The surface this nanobody covered on its target, a DUF302 domain-containing protein from Actinomycetes, was mostly one short stretch of chain: a helix bearing acidic and hydrophobic side chains, a glycine-containing turn, and the start of the next helix. All structures and binding effects described here were predicted by a model, and none was measured experimentally.

Target sequence: MANGITATLTGIPFAAAAEKVRAALAGQGFGVLTEIDMTATLRAKLGVELEDYLVLGACNPPIAHRALEADRRIGLLLPCNVVLRAVPEGILVEAMDPELMVEFTGRPELAEVADEAAGRLRAALGSLAD

Starting nanobody: QVQLVESGGGLVQAGGTLKLSCAASGSISGFKFLAWYRQAPGKQRELVASINSGGGTGYADSVKGRFTISKDNAENTLYLRMNSLKPEDTAVYYCKASYVSGYYADRYWGQGTQVTVSS

Co-folded model of the target and the binder:
């Protein structure tokens, strides 16, 4: 059983890590459709200092299309979020678990879609590990 | 932690019926996702049937119309009734239970029960 889809990057600046993550996702067919700089947003809205925290909304269009064809409600889980955040050991990268698509909808036909999404996200994040 | 134990597997001739049970060590009423998976030799594990907390069900195309998933919250047991069994249904069958809590799911698996369908 997987403990999640994660990677940790060390020895590079946060902005460089974000560019490496974008490239890794692109190599697996995921484009970044949305971006939330949570650090900047919370500072601006609330005056709160949060560690570097970036949310990337990743989308593989063929996978998203297959998911939507199975159940239109899946849009509540799209795009697949990939979060980068500063932690003591470096920069932690975490991807949304696509198995949640199956668990949320209860539709077995989403299992293959979820497996492909998970495999591609693991390959992307696995290419970052050092 | 919840433990899941499957039973009811065995050898059956094609066209036959089996009923699998998955006994949980604790309450199943809070699980958002309860399911049966199967894994045939040399193949990946596949989702066969699911039931949500509200009783809604889903089935793989290969078993639709032949298999029925159900649960008994009072007995903390998940069931799979398998009718019109075919040799291609031969596999180890696993039950799975998931709590979904915000951004995480706690997932529990049984150890599996063998179903063998002879021609």
């Amino acid at each position: 059983m997987a403990n999640g889809i994660t990677a940790t990057l060390t020895g590079i600046p946060f902005a460089a890590a974000a560019e490496k993550v974008r490239a890794a996702l692109a190599g697996q067919g995921f484009g970044v459709l949305t971006e939330i700089d949570m650090t900047a947003t919370l500072r601006a809205k609330l005056g709160v200092e949060l560690e570097d925290y970036l949310v990337l909304g990743a989308c593989n269009p063929p996978i998203a299309h297959r998911a939507l064809e199975a159940d239109r409600r899946i849009g509540l889980l799209l795009p697949c979020n990939v979060v980068l955040r500063a932690v003591p050991e470096g920069i932690l990268v975490e991807a949304m678990d696509p198995e949640l698509m199956v668990e949320f909808t209860g539709r077995p036909e989403l299992a293959e879609v979820a497996d492909e999404a998970a495999g591609r996200l693991r390959a992307a994040l696995g290419s970052l590990a050092d | 932690q919840v433990q899941l134990v499957e039973s009811g597997g065995g050898l059956v001739q094609a066209g036959g019926t089996l009923k699998l049970s998955c006994a949980a060590s604790g309450s199943i009423s809070g699980f958002k996702f309860l399911a049966w998976y199967r894994q045939a030799p040399g193949k990946q594990r596949e989702l066969v049937a699911s039931i949500n907390s509200g009783g809604g069900t889903g089935y793989a195309d290969s078993v639709k119309g032949r298999f029925t998933i159900s649960k008994d919250n009072a007995e903390n047991t998940l069931y799979l009734r398998m009718n019109s069994l075919k040799p291609e249904d031969t596999a180890v069958y696993y039950c799975k239970a998931s709590y979904v809590s915000g951004y995480y799911a706690d997932r529990y698996w049984g150890q599996g029960t063998q179903v063998t369908v002879s021609s």

Numbering ran sequentially along each chain, with no antibody scheme. Each trial was compared with its parent, the best design up to that point.

In trial 1, with F33L+R107M adopted, the binder was predicted to hold the target far more loosely. Phe33 in CDR1 had rested against target Val102 and Glu103, while Arg107 in CDR3 had formed salt bridges to target Asp97, Glu99 and Glu103. The variant had no reliable pose, plausibly because it lost a ring and a complementary charge together.

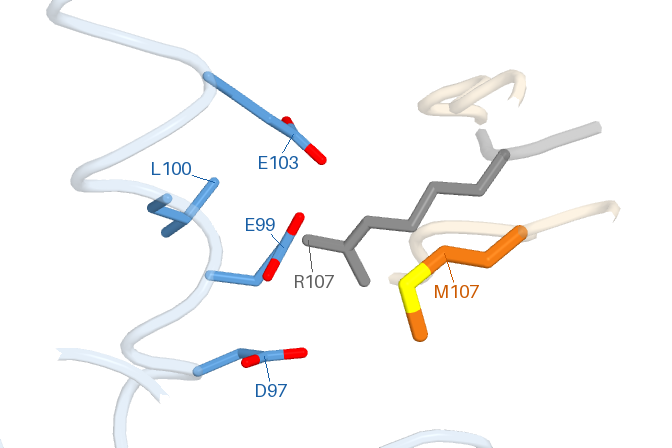
R107M beside target Asp97, Glu99 and Glu103, with the old side chain gray, the new one orange and target residues blue. In every panel, a dashed line is a polar contact in that particular model; the text goes by what most predictions agree on, which may be fewer bonds.

For F33M+S50H in trial 2, the computed verdict was strongly unfavorable. Ser50 in CDR2 had hydrogen-bonded to the backbone of target Gly106. Histidine may have been too bulky for that approach, and flexible methionine a poor substitute for the binder's flat Phe33 ring.

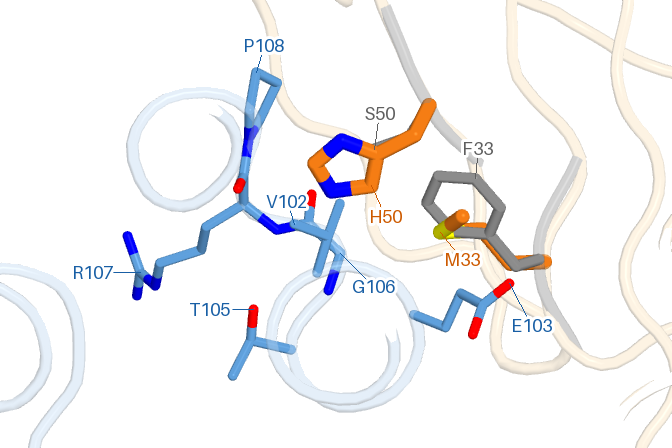
F33M+S50H on the parent's pose, with target Val102, Glu103 and Gly106.

Trial 3, F33L+R107Y, was expected to bind much more weakly than the parent. Tyrosine could donate a hydrogen bond but offered the target's carboxylates no positive charge. With the binder's Phe33 also gone, the blame could not be divided.

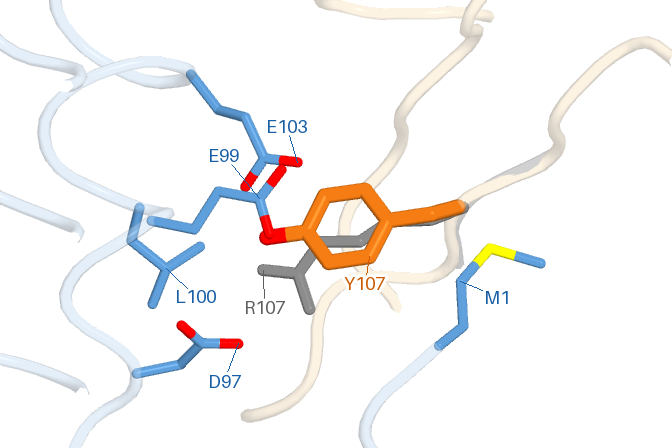
R107Y on the parent's pose, near target Asp97, Glu99 and Glu103.

Introducing V100L+Y103V in trial 4 raised predicted binding. In CDR3, Val100 had only grazed target Leu100 and Glu103, whereas the longer leucine settled against that glutamate. Binder Tyr103 had made no lasting contact, and its valine replacement brushed target Leu100. Closer nonpolar packing against the helix was a likely explanation, though neither mutation was tested alone. This variant became the parent.

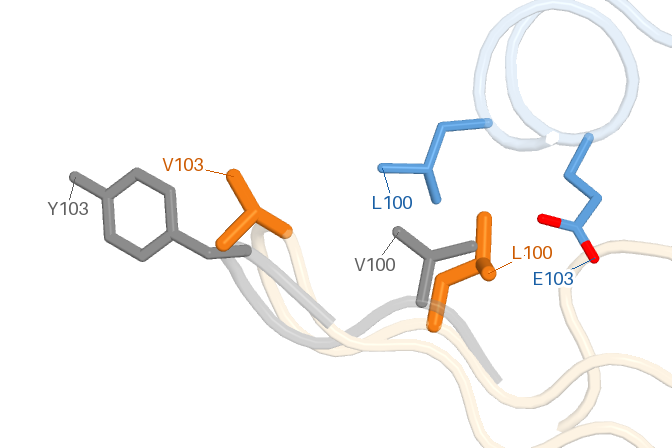
V100L+Y103V with target Leu100 and Glu103.

Trial 5 put G55D+G56D on the binder, and modelled affinity roughly matched the parent's. Neither CDR2 position engaged the target steadily, as glycine or as aspartate, so the added charges probably sat too far away to matter. The parent was kept.

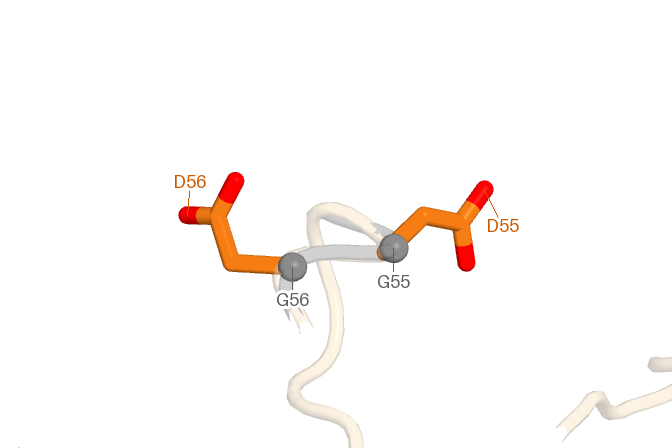
G55D+G56D, with no target residue close enough to draw.

With K96N+R107H in trial 6, predicted affinity was far lower than the parent's. Lys96 in CDR3 had paired with target Glu99 and Glu103, sharing both with binder Arg107. Asparagine and histidine, shorter and largely uncharged, presumably left the acidic patch without partners.

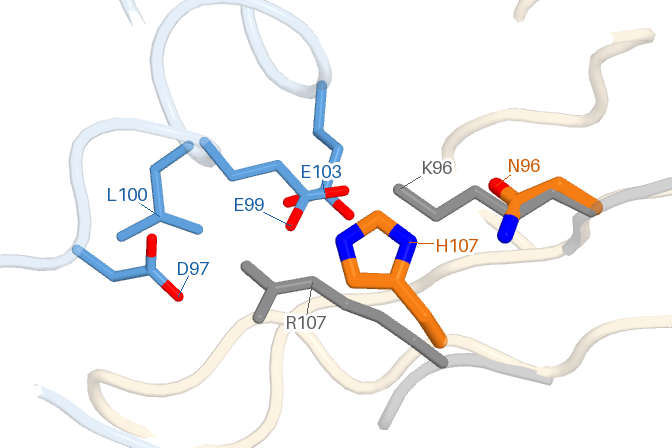
K96N+R107H on the parent's pose, with target Asp97, Glu99 and Glu103.

Once it carried F33K+L100K in trial 7, the binder was modelled as binding far more loosely. Lysines might seem suited to an acidic helix, but both replaced side chains that had packed against target Glu103. These sites apparently needed nonpolar surface more than extra charge.

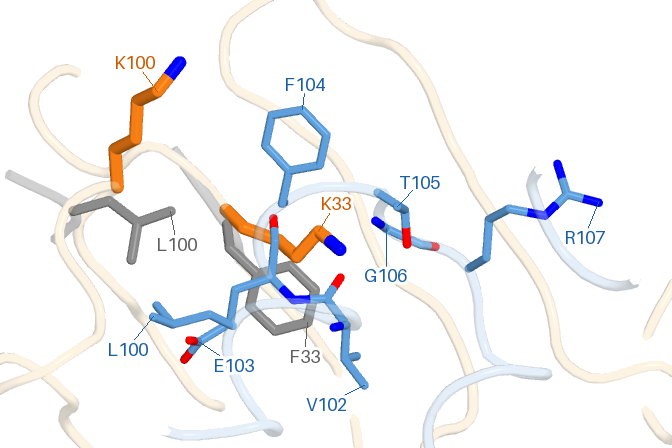
F33K+L100K overlaid on the parent, with target Val102, Glu103 and Phe104.

The predicted verdict on F33R+R107K, trial 8, was heavily unfavorable. Lysine kept the charge at binder position 107 but lacked the broad guanidinium group that had spanned the target's acids. That may have mattered, although arginine in place of the ring beside target Val102 could also have explained the loss.

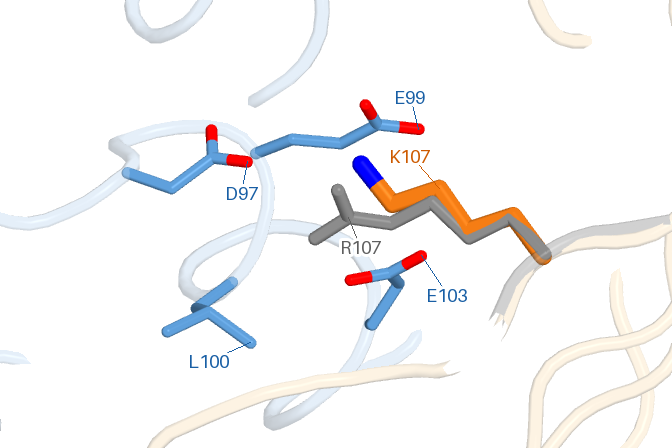
R107K overlaid on the parent, near target Asp97, Glu99 and Glu103.

In trial 9, S50G+D106E was expected to bind far more weakly than the parent. Glycine removed the hydroxyl available to the backbone of target Gly106, while the binder's Asp106, in CDR3, had no steady contact to lose. I suspected the serine, though an effect on CDR3 shape remained possible.

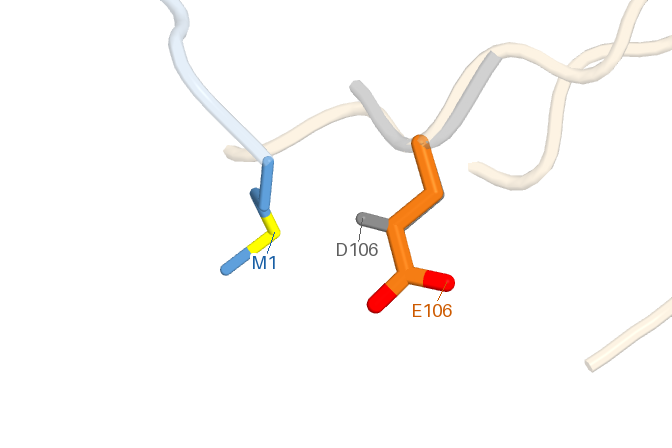
D106E on the parent's pose, with target Met1.

Introducing G58E+S98D in trial 10 sharply lowered computed binding. Ser98 in CDR3 had nestled against target Glu103 and hydrogen-bonded to it, so aspartate probably set two negative charges side by side. Gly58 in CDR2 had skimmed target Gly106 and Pro108, and without a dependable pose the new glutamate's role stayed unclear.

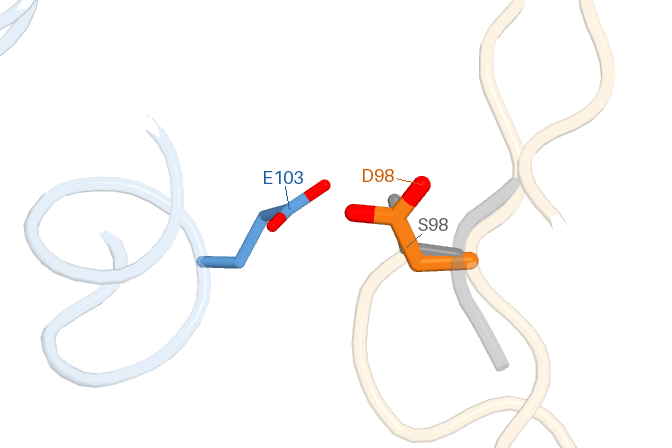
S98D overlaid on the parent, beside target Glu103.

Trial 11 placed F33K+A105W on the binder, and predicted affinity fell steeply. Ala105 in CDR3 had lightly touched target Asn3, Leu100 and Glu103. Tryptophan may have crowded that space, but losing the binder's Phe33 might have been enough by itself.

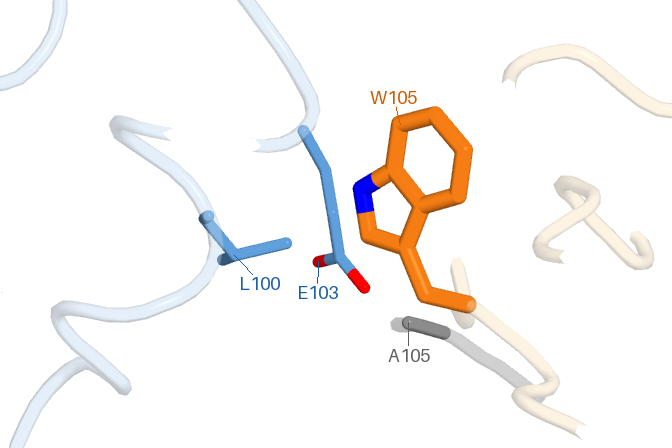
A105W on the parent's pose, with target Leu100 and Glu103.

For S98N+L100F in trial 12, modelled affinity was much lower than the parent's. Binder Ser98 and Leu100 had both lain against target Glu103. The replacements stayed polar and hydrophobic respectively, but both were larger, which suggested limited room around that glutamate.

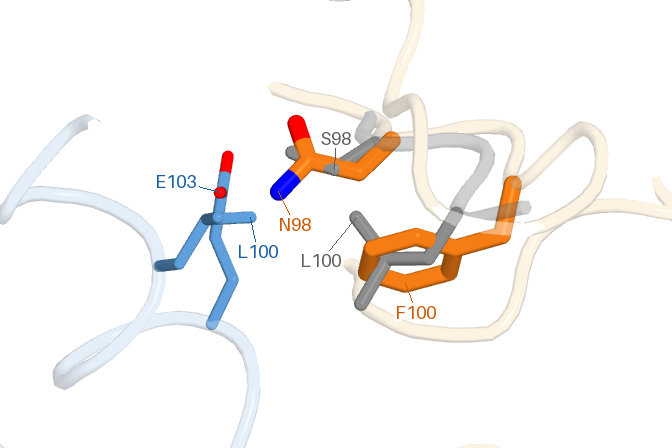
S98N+L100F overlaid on the parent, with target Leu100 and Glu103.

With K96H+D106V adopted in trial 13, the predicted grip on the target was far looser. Histidine was unlikely to preserve the salt bridges from binder Lys96 to target Glu99 and Glu103. Binder Arg107 remained this time, and Asp106 had lacked a steady target partner, so suspicion fell mainly on the lost lysine.

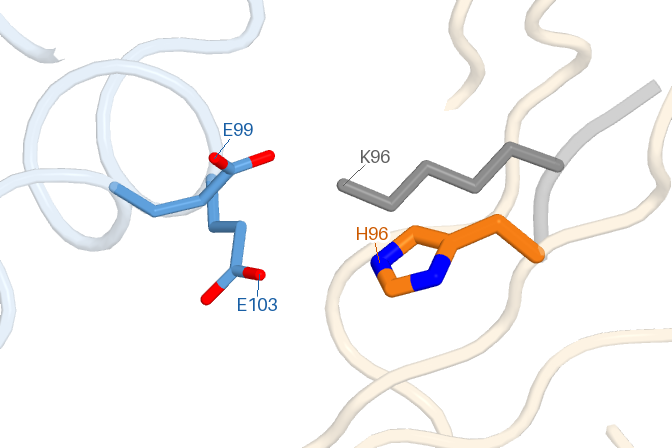
K96H with target Glu99 and Glu103.

Trial 14, F33E+Y59L, drew a strongly unfavorable prediction. Glutamate replaced the ring beside target Val102 and Glu103, probably trading packing for repulsion. Tyr59 in CDR2 had made only glancing contact with target Pro108 and seemed the lesser loss.

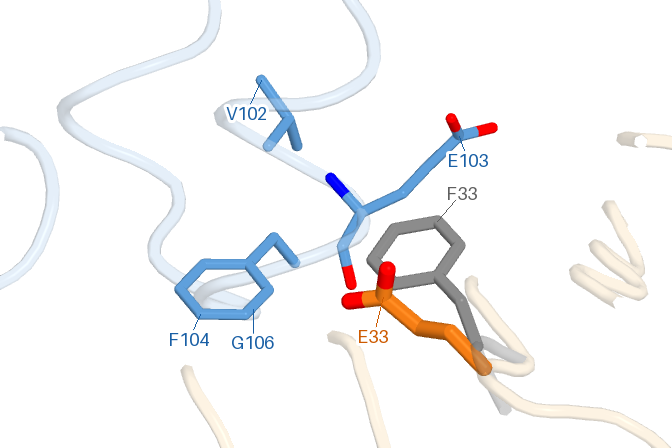
F33E on the parent's pose, near target Val102, Glu103 and Gly106.

The L100K+R107M variant of trial 15 was expected to bind much more weakly than the parent. Net charge was unchanged, but the binder gave up leucine's packing against target Glu103 and arginine's salt bridges. Where the charge sat appeared to matter more than its total.

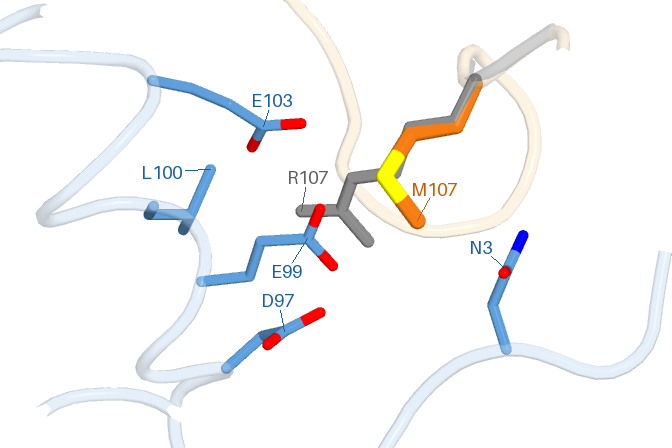
R107M overlaid on the parent, with target Asp97, Glu99 and Glu103.

Introducing F33Y+A105F in trial 16 greatly reduced predicted binding. Tyrosine kept the ring that had met target Val102 and Glu103, adding only a hydroxyl. Burying that group may have been costly, or phenylalanine may not have fitted where binder Ala105 had grazed the helix.

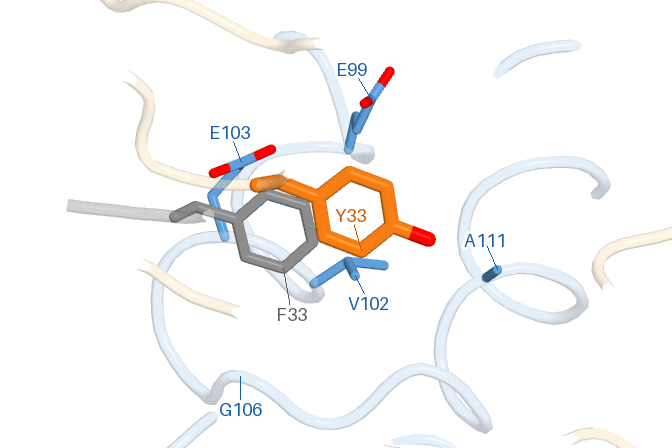
F33Y with target Glu99, Val102, Glu103 and Ala111.

Trial 17 gave the binder F33Y+R107Q, and computed affinity dropped far below the parent's. Neutral glutamine could hydrogen-bond but could not replace the salt bridges to target Asp97, Glu99 and Glu103. Tyrosine's own effect therefore remained unresolved.

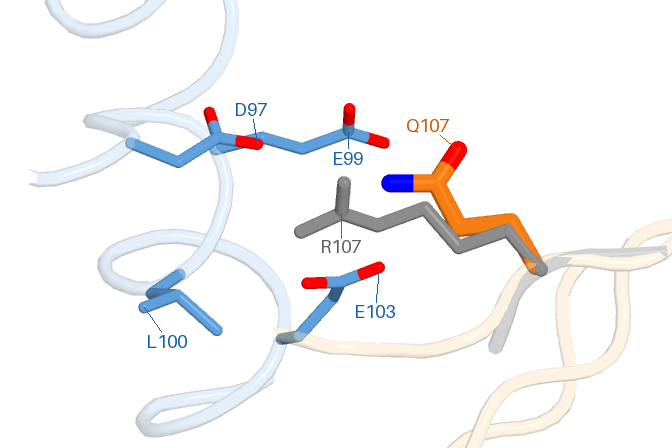
R107Q on the parent's pose, near target Asp97, Glu99 and Glu103.

With K32N+G58N in trial 18, predicted affinity was higher than the parent's. Where glycine had merely skimmed the surface, binder Asn58 hydrogen-bonded to the backbone of target Thr105 and lay against target Gly106 and Arg107. Binder Ser50 also gained packing against that glycine. In CDR1, Lys32 had made no steady contact, and Asn32 just reached target Glu103. A better fit to the turn was the likelier cause, but the mutations were tested only together, and both were kept.

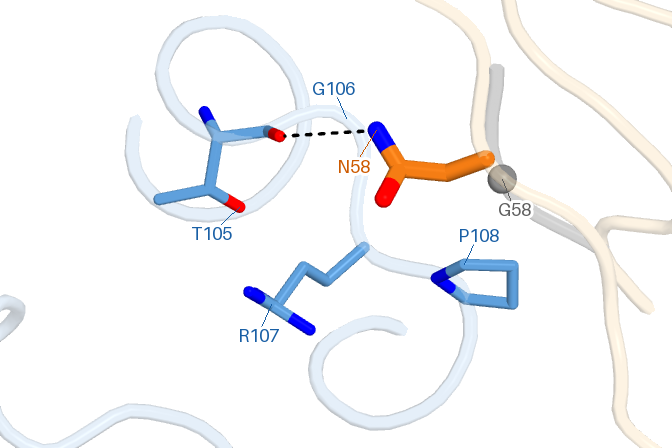
G58N with target Thr105, Gly106, Arg107 and Pro108.

The best design overall thus carried K32N+G58N+V100L+Y103V. It was predicted to bind far better than the starting nanobody, with moderate confidence in the modelled interface.

Final nanobody: QVQLVESGGGLVQAGGTLKLSCAASGSISGFNFLAWYRQAPGKQRELVASINSGGGTNYADSVKGRFTISKDNAENTLYLRMNSLKPEDTAVYYCKASYLSGVYADRYWGQGTQVTVSS

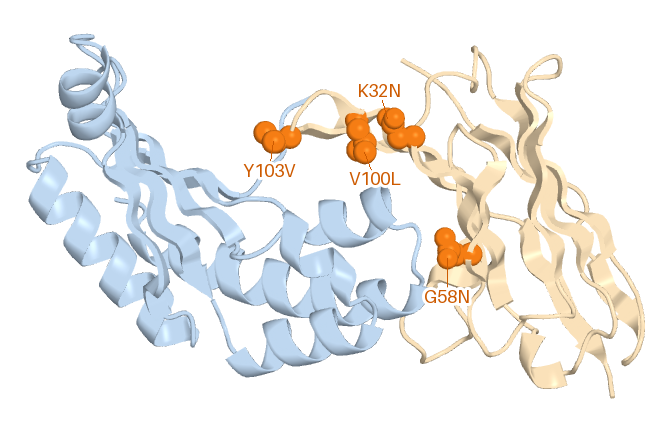
The final complex, with the target pale blue, the binder pale orange and side chains that differ from the start as orange spheres.

Taken together, the predictions favored long, positive side chains at binder positions 96 and 107. In the final model, lysine bridged to target Glu99 and Glu103, and arginine to target Asp97 and Glu103. Around that central Glu103, they favored a binder offering Phe33 as a nonpolar ring, Ser98 as a small hydrogen-bond donor and Leu100 as aliphatic packing, which also reached target Phe104. The backbone of the target's turn suited the binder's compact, polar Ser50 and Asn58, while framework Leu47 covered target Pro108. Binder Asp61 lay near target Glu109, a possible repulsion that went untested.

Because every mutation came paired with another, these preferences remained inferences. The designs that fared worst in the predictions had replaced the binder's Phe33, Lys96 or Arg107, or exchanged its Ser50 or Ser98, and adding positive charge or aromatic bulk elsewhere did not compensate.